Scientist: The target is the bacterial ribosome-associated translation inhibitor RaiA: MNIKLTARHFKARPDLQQFAADAVHSLRHVYDGILGADIVLEDETKMGVDKTAEISLFVNKDRLVAKERTDEFKKSIVGCVDKLERMLVKYKQKRHENRHHQKTEPQTGTIY

The starting binder is a nanobody, numbered sequentially along its chain: QVQLVESGGALVQPGGSLRLSCAASGFTSEIYAMRWYRQAPGKEREWVAGMWASSGSISYEDSVKGRFTISRDDARNTVYLQMNSLKPEDTAVYYCNVFADGSYWGQGTQVTVSS

Structure prediction before any mutation:
């Protein structure tokens, strides 16, 4: 899985970059079809809770996005990954359901 | 020194129950997630259940939903896996995983479901 990290208005230290990458890599245990991820970290000065993380996962024919803003980048990253995990569970189920629905003409409701 | 110690694995009959424990010690950083994995003979290690510490959000793999329950005791830094209605396909070494300042693994505990 290819991970791209962008830090806006600050310089992300290597340990923060590795933490973010490790957190995103952990999502593969839920779904191994993740093609890549974009991680955007932003330090929004002059506000109280101002450490923002936005994480996009690229999957087949879709993009899953979560955003969190807290007082700490690590917390914001964890919040995003938590949300994305739940979205991946739903994505897997919906993708499975759609393939069954699309493939199966409703023969059970039709007079043969 | 960070240590994860799993316990509670045993031989049980199909339909039986087991409770696995994972005791975490030596962590000096915040623990963000606690997870259970399993590895059956000849297979890759697979995720079973996970819990995010800050939100309390819990997820399960499809084949264990409704049968397995993950929980924790924050005071004892221990995570549990209650396994009910066990099937032969649940036979595996079960591993605890903790995500903190990195990913940490225990040594595993054997669960065998056989008649």
């Amino acid at each position: 899985m290819n991970i791209k990290l962008t830090a806006r208005h600050f310089k992300a230290r290597p340990d923060l970059q590795q933490f973010a990458a490790d957190a995103v890599h952990s999502l593969r245990h839920v779904y191994d079809g993740i093609l890549g991820a974009d991680i955007v970290l932003e330090d929004e000065t002059k506000m109280g809770v101002d450490k923002t993380a936005e994480i996009s996962l690229f999957v087949n024919k879709d993009r899953l996005v979560a955003k969190e803003r807290t007082d700490e980048f690590k917390k914001s990253i964890v919040g995003c990954v938590d949300k994305l995990e739940r979205m991946l569970v739903k994505y897997k189920q919906k993708r499975h359901e759609n393939r069954h629905h699309q493939k199966t003409e409703p023969q059970t409701g039709t007079i043969y | 020194q960070v240590q994860l110690v799993e316990s509670g694995g045993a031989l049980v009959q199909p339909g039986g129950s087991l409770r696995l424990s994972c005791a975490a010690s030596g962590f000096t950083s915040e623990i963000y997630a606690m997870r259970w994995y399993r590895q059956a003979p000849g297979k890759e290690r697979e995720w079973v259940a996970g819990m995010w510490a800050s939100s309390g959000s819990i997820s399960y793999e499809d084949s264990v939903k409704g049968r397995f329950t993950i929980s924790r005791d924050d005071a004892r830094n221990t995570v549990y896996l209650q396994m009910n209605s066990l099937k032969p396909e649940d036979t595996a070494v079960y591993y605890c995983n903790v995500f903190a300042d990195g990913s940490y693994w225990g040594q595993g505990t054997q669960v065998t479901v056989s008649s």

Where do they meet?

Colleague: On the target's helices, where hydrophobic Phe19, Val78 and Val81 lie among polar Ser26, His29, Asp82, Glu85 and Arg86. Every structure and outcome here is a computed prediction, with nothing measured.

Scientist: Is asparagine in place of the binder's Ser55 a downgrade?

Colleague: Yes, a predicted downgrade. This CDR2 serine hydrogen-bonds to the target's Asp82. Asparagine can also donate hydrogen bonds, but it is longer, and the binder has no reliable placement with it.

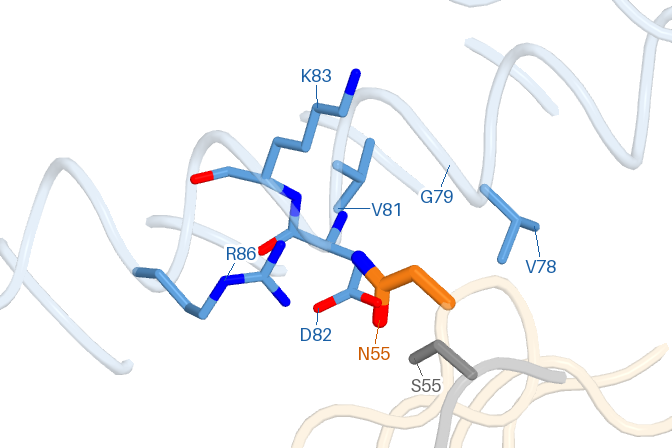
Asparagine (orange, new) in place of Ser55 (gray, old), overlaid on the earlier pose near the target's Asp82 and Arg86 (blue). The close-ups each come from a single predicted structure, whose polar contacts are dashed; the description keeps to bonds found in a majority of the models.

Scientist: Suppose we put leucine in place of Arg35, in CDR1. What happens to binding?

Colleague: It is predicted to weaken. Arginine hydrogen-bonds to the target's Ser26, which leucine's hydrocarbon side chain cannot do, and the docking becomes uncertain.

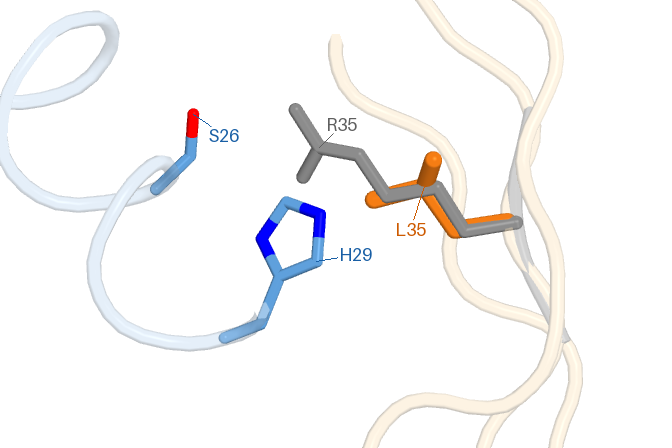
Leucine in place of Arg35, overlaid on the earlier pose near the target's Ser26 and His29.

Scientist: Would aspartate in place of Ser55 destabilise the complex?

Colleague: Yes, according to the prediction. No clear pose emerges. A negative charge replaces the hydroxyl that bonds to the target's Asp82, so repulsion is plausible, though neutral asparagine also does poorly.

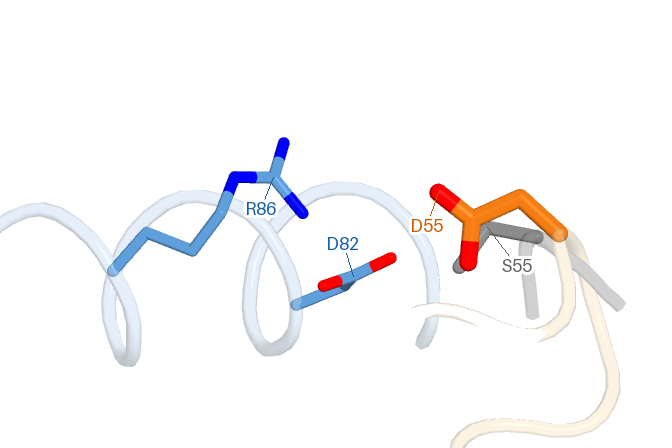
Aspartate in place of Ser55, overlaid on the earlier pose near the target's Asp82 and Arg86.

Scientist: Is aspartate in place of Arg35 a step down?

Colleague: Yes, a predicted step down, with no settled pose. Aspartate reverses the charge and probably falls short of the target's Ser26.

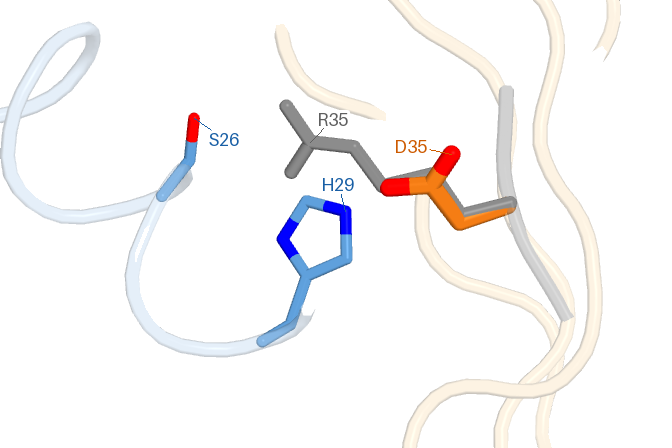
Aspartate in place of Arg35, overlaid on the earlier pose near the target's Ser26 and His29.

Scientist: What would glutamine in place of Arg35 do?

Colleague: It is expected to weaken binding. Glutamine could in principle bond to the target's Ser26, yet its design has no dependable pose. Arginine's reach or charge may matter too.

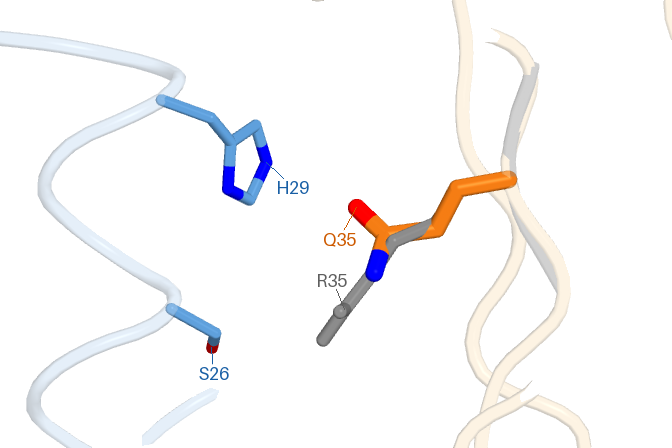
Glutamine in place of Arg35, overlaid on the earlier pose near the target's Ser26 and His29.

Scientist: Would glutamate in place of Ser55 make the complex less stable?

Colleague: Yes, it is modelled as less stable, and the placement is uncertain. All three replacements outsize serine, which suggests that a small hydroxyl suits the spot beside the target's Asp82.

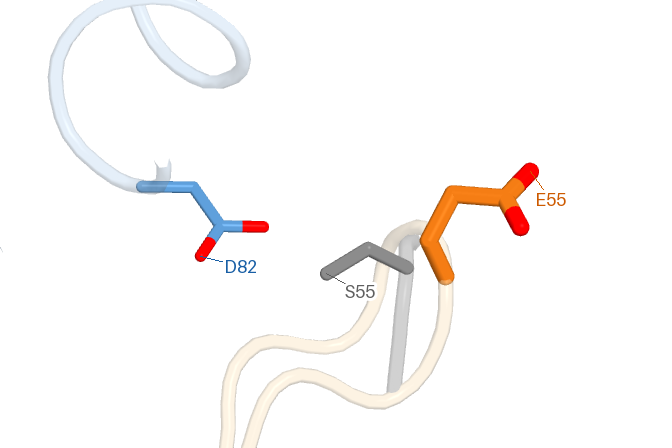
Glutamate in place of Ser55, overlaid on the earlier pose near the target's Asp82.

Scientist: Is alanine in place of Met34, in CDR1, a downgrade?

Colleague: No, a predicted upgrade, and this becomes the working design. Neither side chain keeps contact with the target. Elsewhere, the binder's Arg35 gains a salt bridge to the target's Glu85, while its Trp47 and Ser57 settle against the target's Val89 and Arg86, respectively. The binder's Glu30 also no longer sits near the target's like-charged Glu72. Removing bulk may let neighbouring residues seat differently.

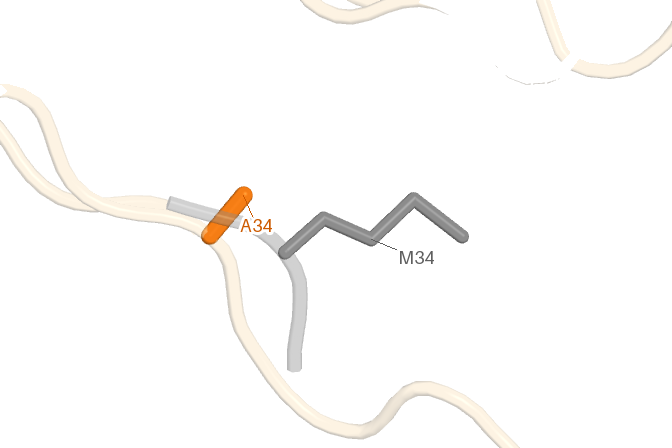
Alanine in place of Met34, with no target residue close enough to draw.

Scientist: Suppose that design takes leucine in place of Tyr32, also in CDR1. What follows?

Colleague: Predicted binding weakens. Tyrosine rests on the target's Phe19 and Val78, whereas leucine meets the target's His29 in a different pose. The broad ring may hold that hydrophobic patch in a way leucine cannot.

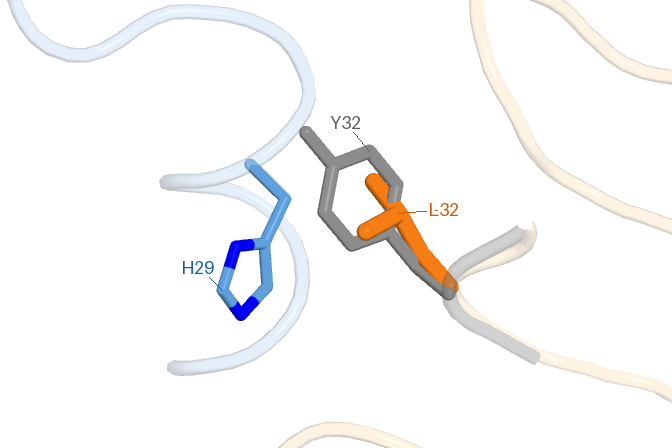
Leucine in place of Tyr32 near the target's His29, with the old binder overlaid on the new pose.

Scientist: Would tyrosine in place of Arg35 destabilise the complex?

Colleague: Yes, the predicted loss is large, and no convincing pose remains. In the working design, arginine lies against and bonds to the target's Ser26 while pairing with its Glu85. A rigid, neutral ring cannot form that salt bridge.

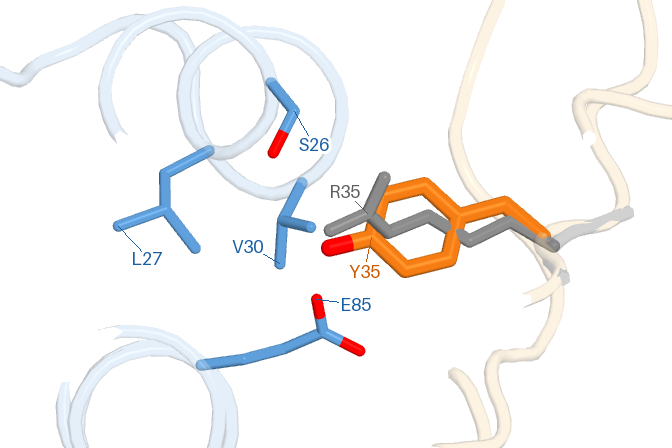
Tyrosine in place of Arg35, overlaid on the earlier pose near the target's Ser26 and Glu85.

Scientist: Is asparagine in place of Arg35 a step backward?

Colleague: Yes, a large one in the prediction, with the docking unresolved. Short and neutral, asparagine seems unable to span the target's Ser26 and Glu85. Every replacement here gives up both a long reach and a positive charge, so their roles cannot be separated.

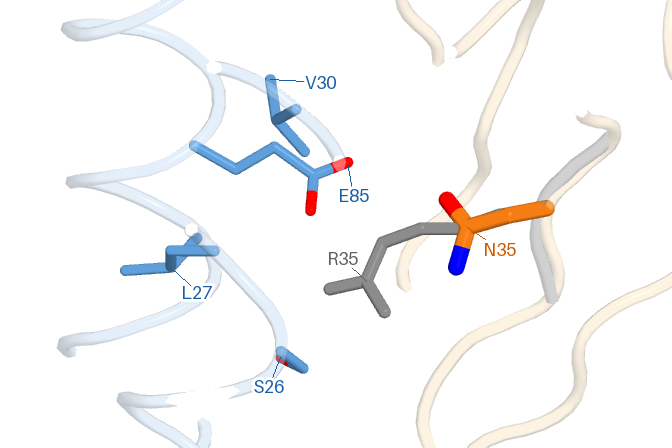
Asparagine in place of Arg35, overlaid on the earlier pose near the target's Ser26 and Glu85.

Scientist: What happens with lysine in place of Trp52, in CDR2?

Colleague: Binding is predicted to weaken sharply. Tryptophan covers the target's Val78, Val81, Asp82 and Glu85, and hydrogen-bonds to that glutamate. Lysine yields no trustworthy pose, suggesting that a charge complementary to those acids cannot replace the ring's surface.

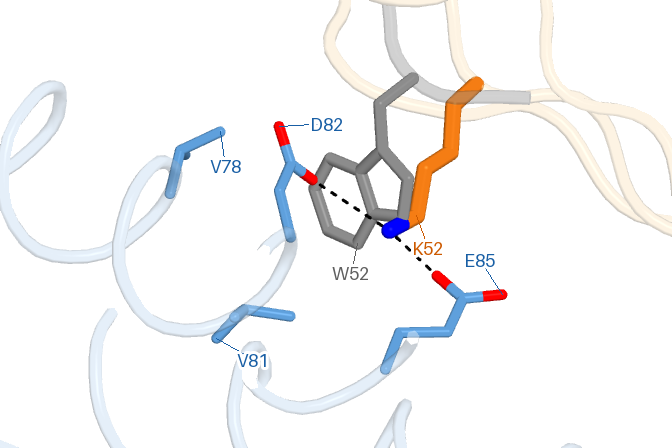
Lysine in place of Trp52, with the target's Val78, Val81, Asp82 and Glu85.

Scientist: Would arginine in place of Ser57, in the same loop, destabilise the complex?

Colleague: Yes, the complex is predicted to be less stable. Serine hydrogen-bonds to the target's Asp82 and Arg86 and nestles against the latter. Arginine makes a salt bridge to that aspartate but loses the other partner. The pose shifts, and the binder's Trp105 leaves the target's His29. The new charge pair apparently does not repay those losses.

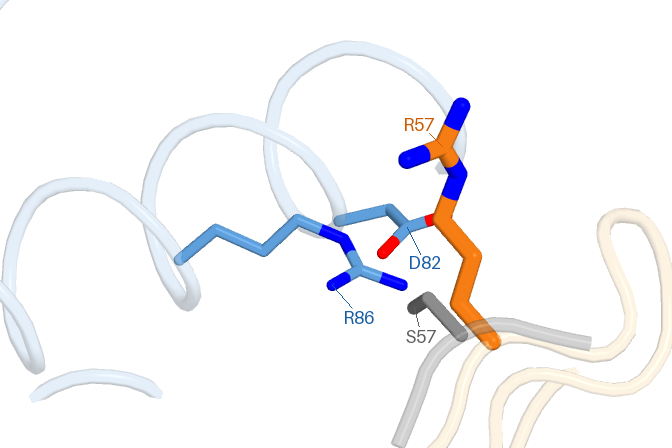
Arginine in place of Ser57, with the target's Asp82 and Arg86.

Scientist: Is phenylalanine in place of Trp52 a downgrade?

Colleague: Yes, a computed downgrade. The pose changes, and the ring lands on the target's Phe19, Ala23 and Ser26. Phenylalanine is smaller and lacks a ring NH to bond with the target's Glu85, so aromatic character alone seems insufficient.

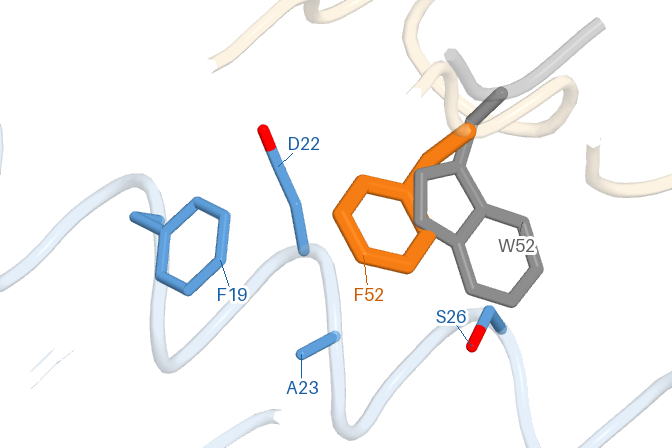
Phenylalanine in place of Trp52 near the target's Phe19, Ala23 and Ser26, with the old binder overlaid on the new pose.

Scientist: Suppose we introduce methionine in place of Ala53, next door. How does binding respond?

Colleague: It is predicted to improve, and the working design now carries Met53 alongside Ala34. Neither alanine nor methionine touches the target consistently. The binder's Arg35 even loses its salt bridge, and its Trp47 loses contact with the target's Val30 and Val89. The contacts do not explain this gain.

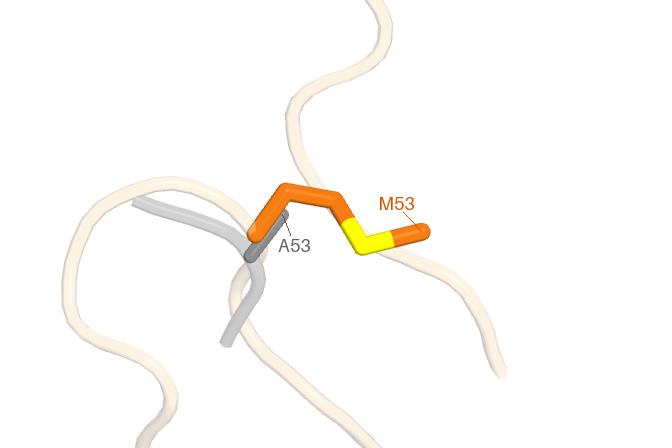
Methionine in place of Ala53, with no target residue close enough to draw.

Scientist: Would aspartate in place of Tyr32 make the complex less stable?

Colleague: Yes, far less stable in the prediction, with no well-defined pose. A small, charged group replaces the ring on the target's Phe19 and Val78, probably sacrificing hydrophobic burial.

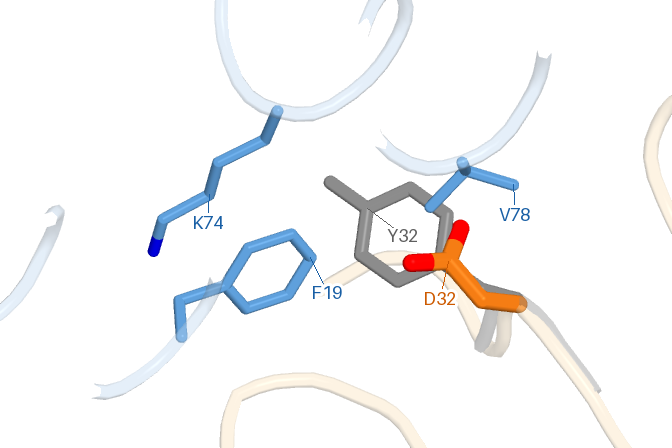
Aspartate in place of Tyr32, overlaid on the earlier pose near the target's Phe19, Lys74 and Val78.

Scientist: Is asparagine in place of Ser103, in CDR3, a step down?

Colleague: No, a predicted step up, so it joins the working design. Serine has no lasting target contact, while asparagine just grazes the target's Asp22. Its longer polar side chain may help, but so faint a contact is thin evidence.

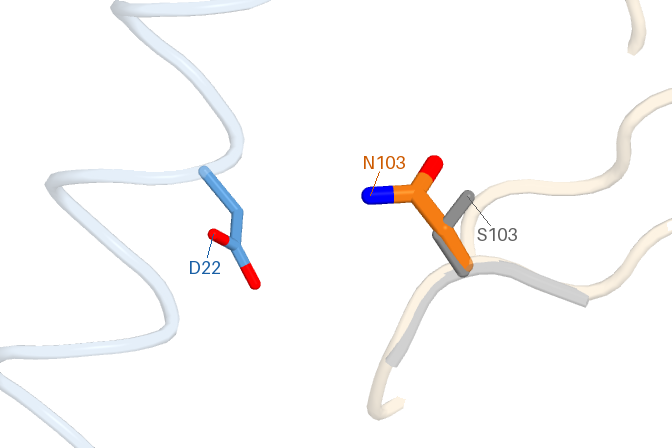
Asparagine in place of Ser103, with the target's Asp22.

Scientist: And valine in place of Ala100, also in CDR3?

Colleague: Predicted binding hardly changes, so the working design keeps alanine. Both side chains only brush the target's Phe19, and the extra bulk apparently finds little to grip.

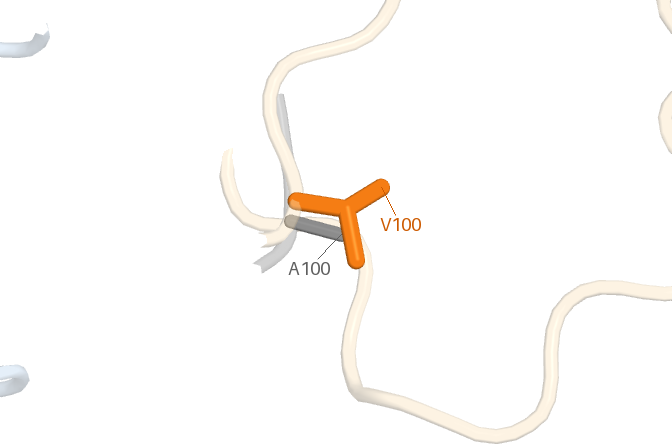
Valine in place of Ala100, with no target residue close enough to draw.

Scientist: Which design comes out best overall?

Colleague: The one with Ala34, Met53 and Asn103, which has a confidently modelled interface and is predicted to bind far better than the start: QVQLVESGGALVQPGGSLRLSCAASGFTSEIYAARWYRQAPGKEREWVAGMWMSSGSISYEDSVKGRFTISRDDARNTVYLQMNSLKPEDTAVYYCNVFADGNYWGQGTQVTVSS

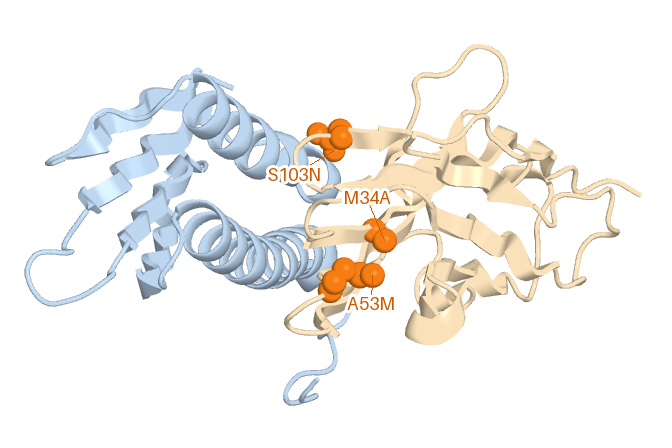
The final complex, with the target pale blue, the binder pale orange and the changed side chains as orange spheres.

Scientist: What does this target want from a binder?

Colleague: The predictions favor rings on its hydrophobic surfaces: the binder's Tyr32 on the target's Phe19 and Val78, and the binder's Trp52 across the target's Val78, Val81, Asp82 and Glu85. They favor a long, positive Arg35 reaching the target's Ser26, and small hydroxyls at binder positions 55 and 57 facing the target's Asp82.

Other final contacts go untested by substitution. The binder's Phe99 rests on the target's Phe19 and Ala23, and its Ser59 bonds to the target's Glu85. From the framework, Tyr37 bonds to the target's His29, Trp47 covers that histidine and the target's Val30, and Asp62 pairs with the target's Lys92.

The predictions argue against shrinking the rings at binder positions 32 and 52, replacing Arg35, or enlarging Ser55 and Ser57, even for an attractive charge pair. They favor keeping those anchors and varying nearby residues that have little or no direct contact with the target.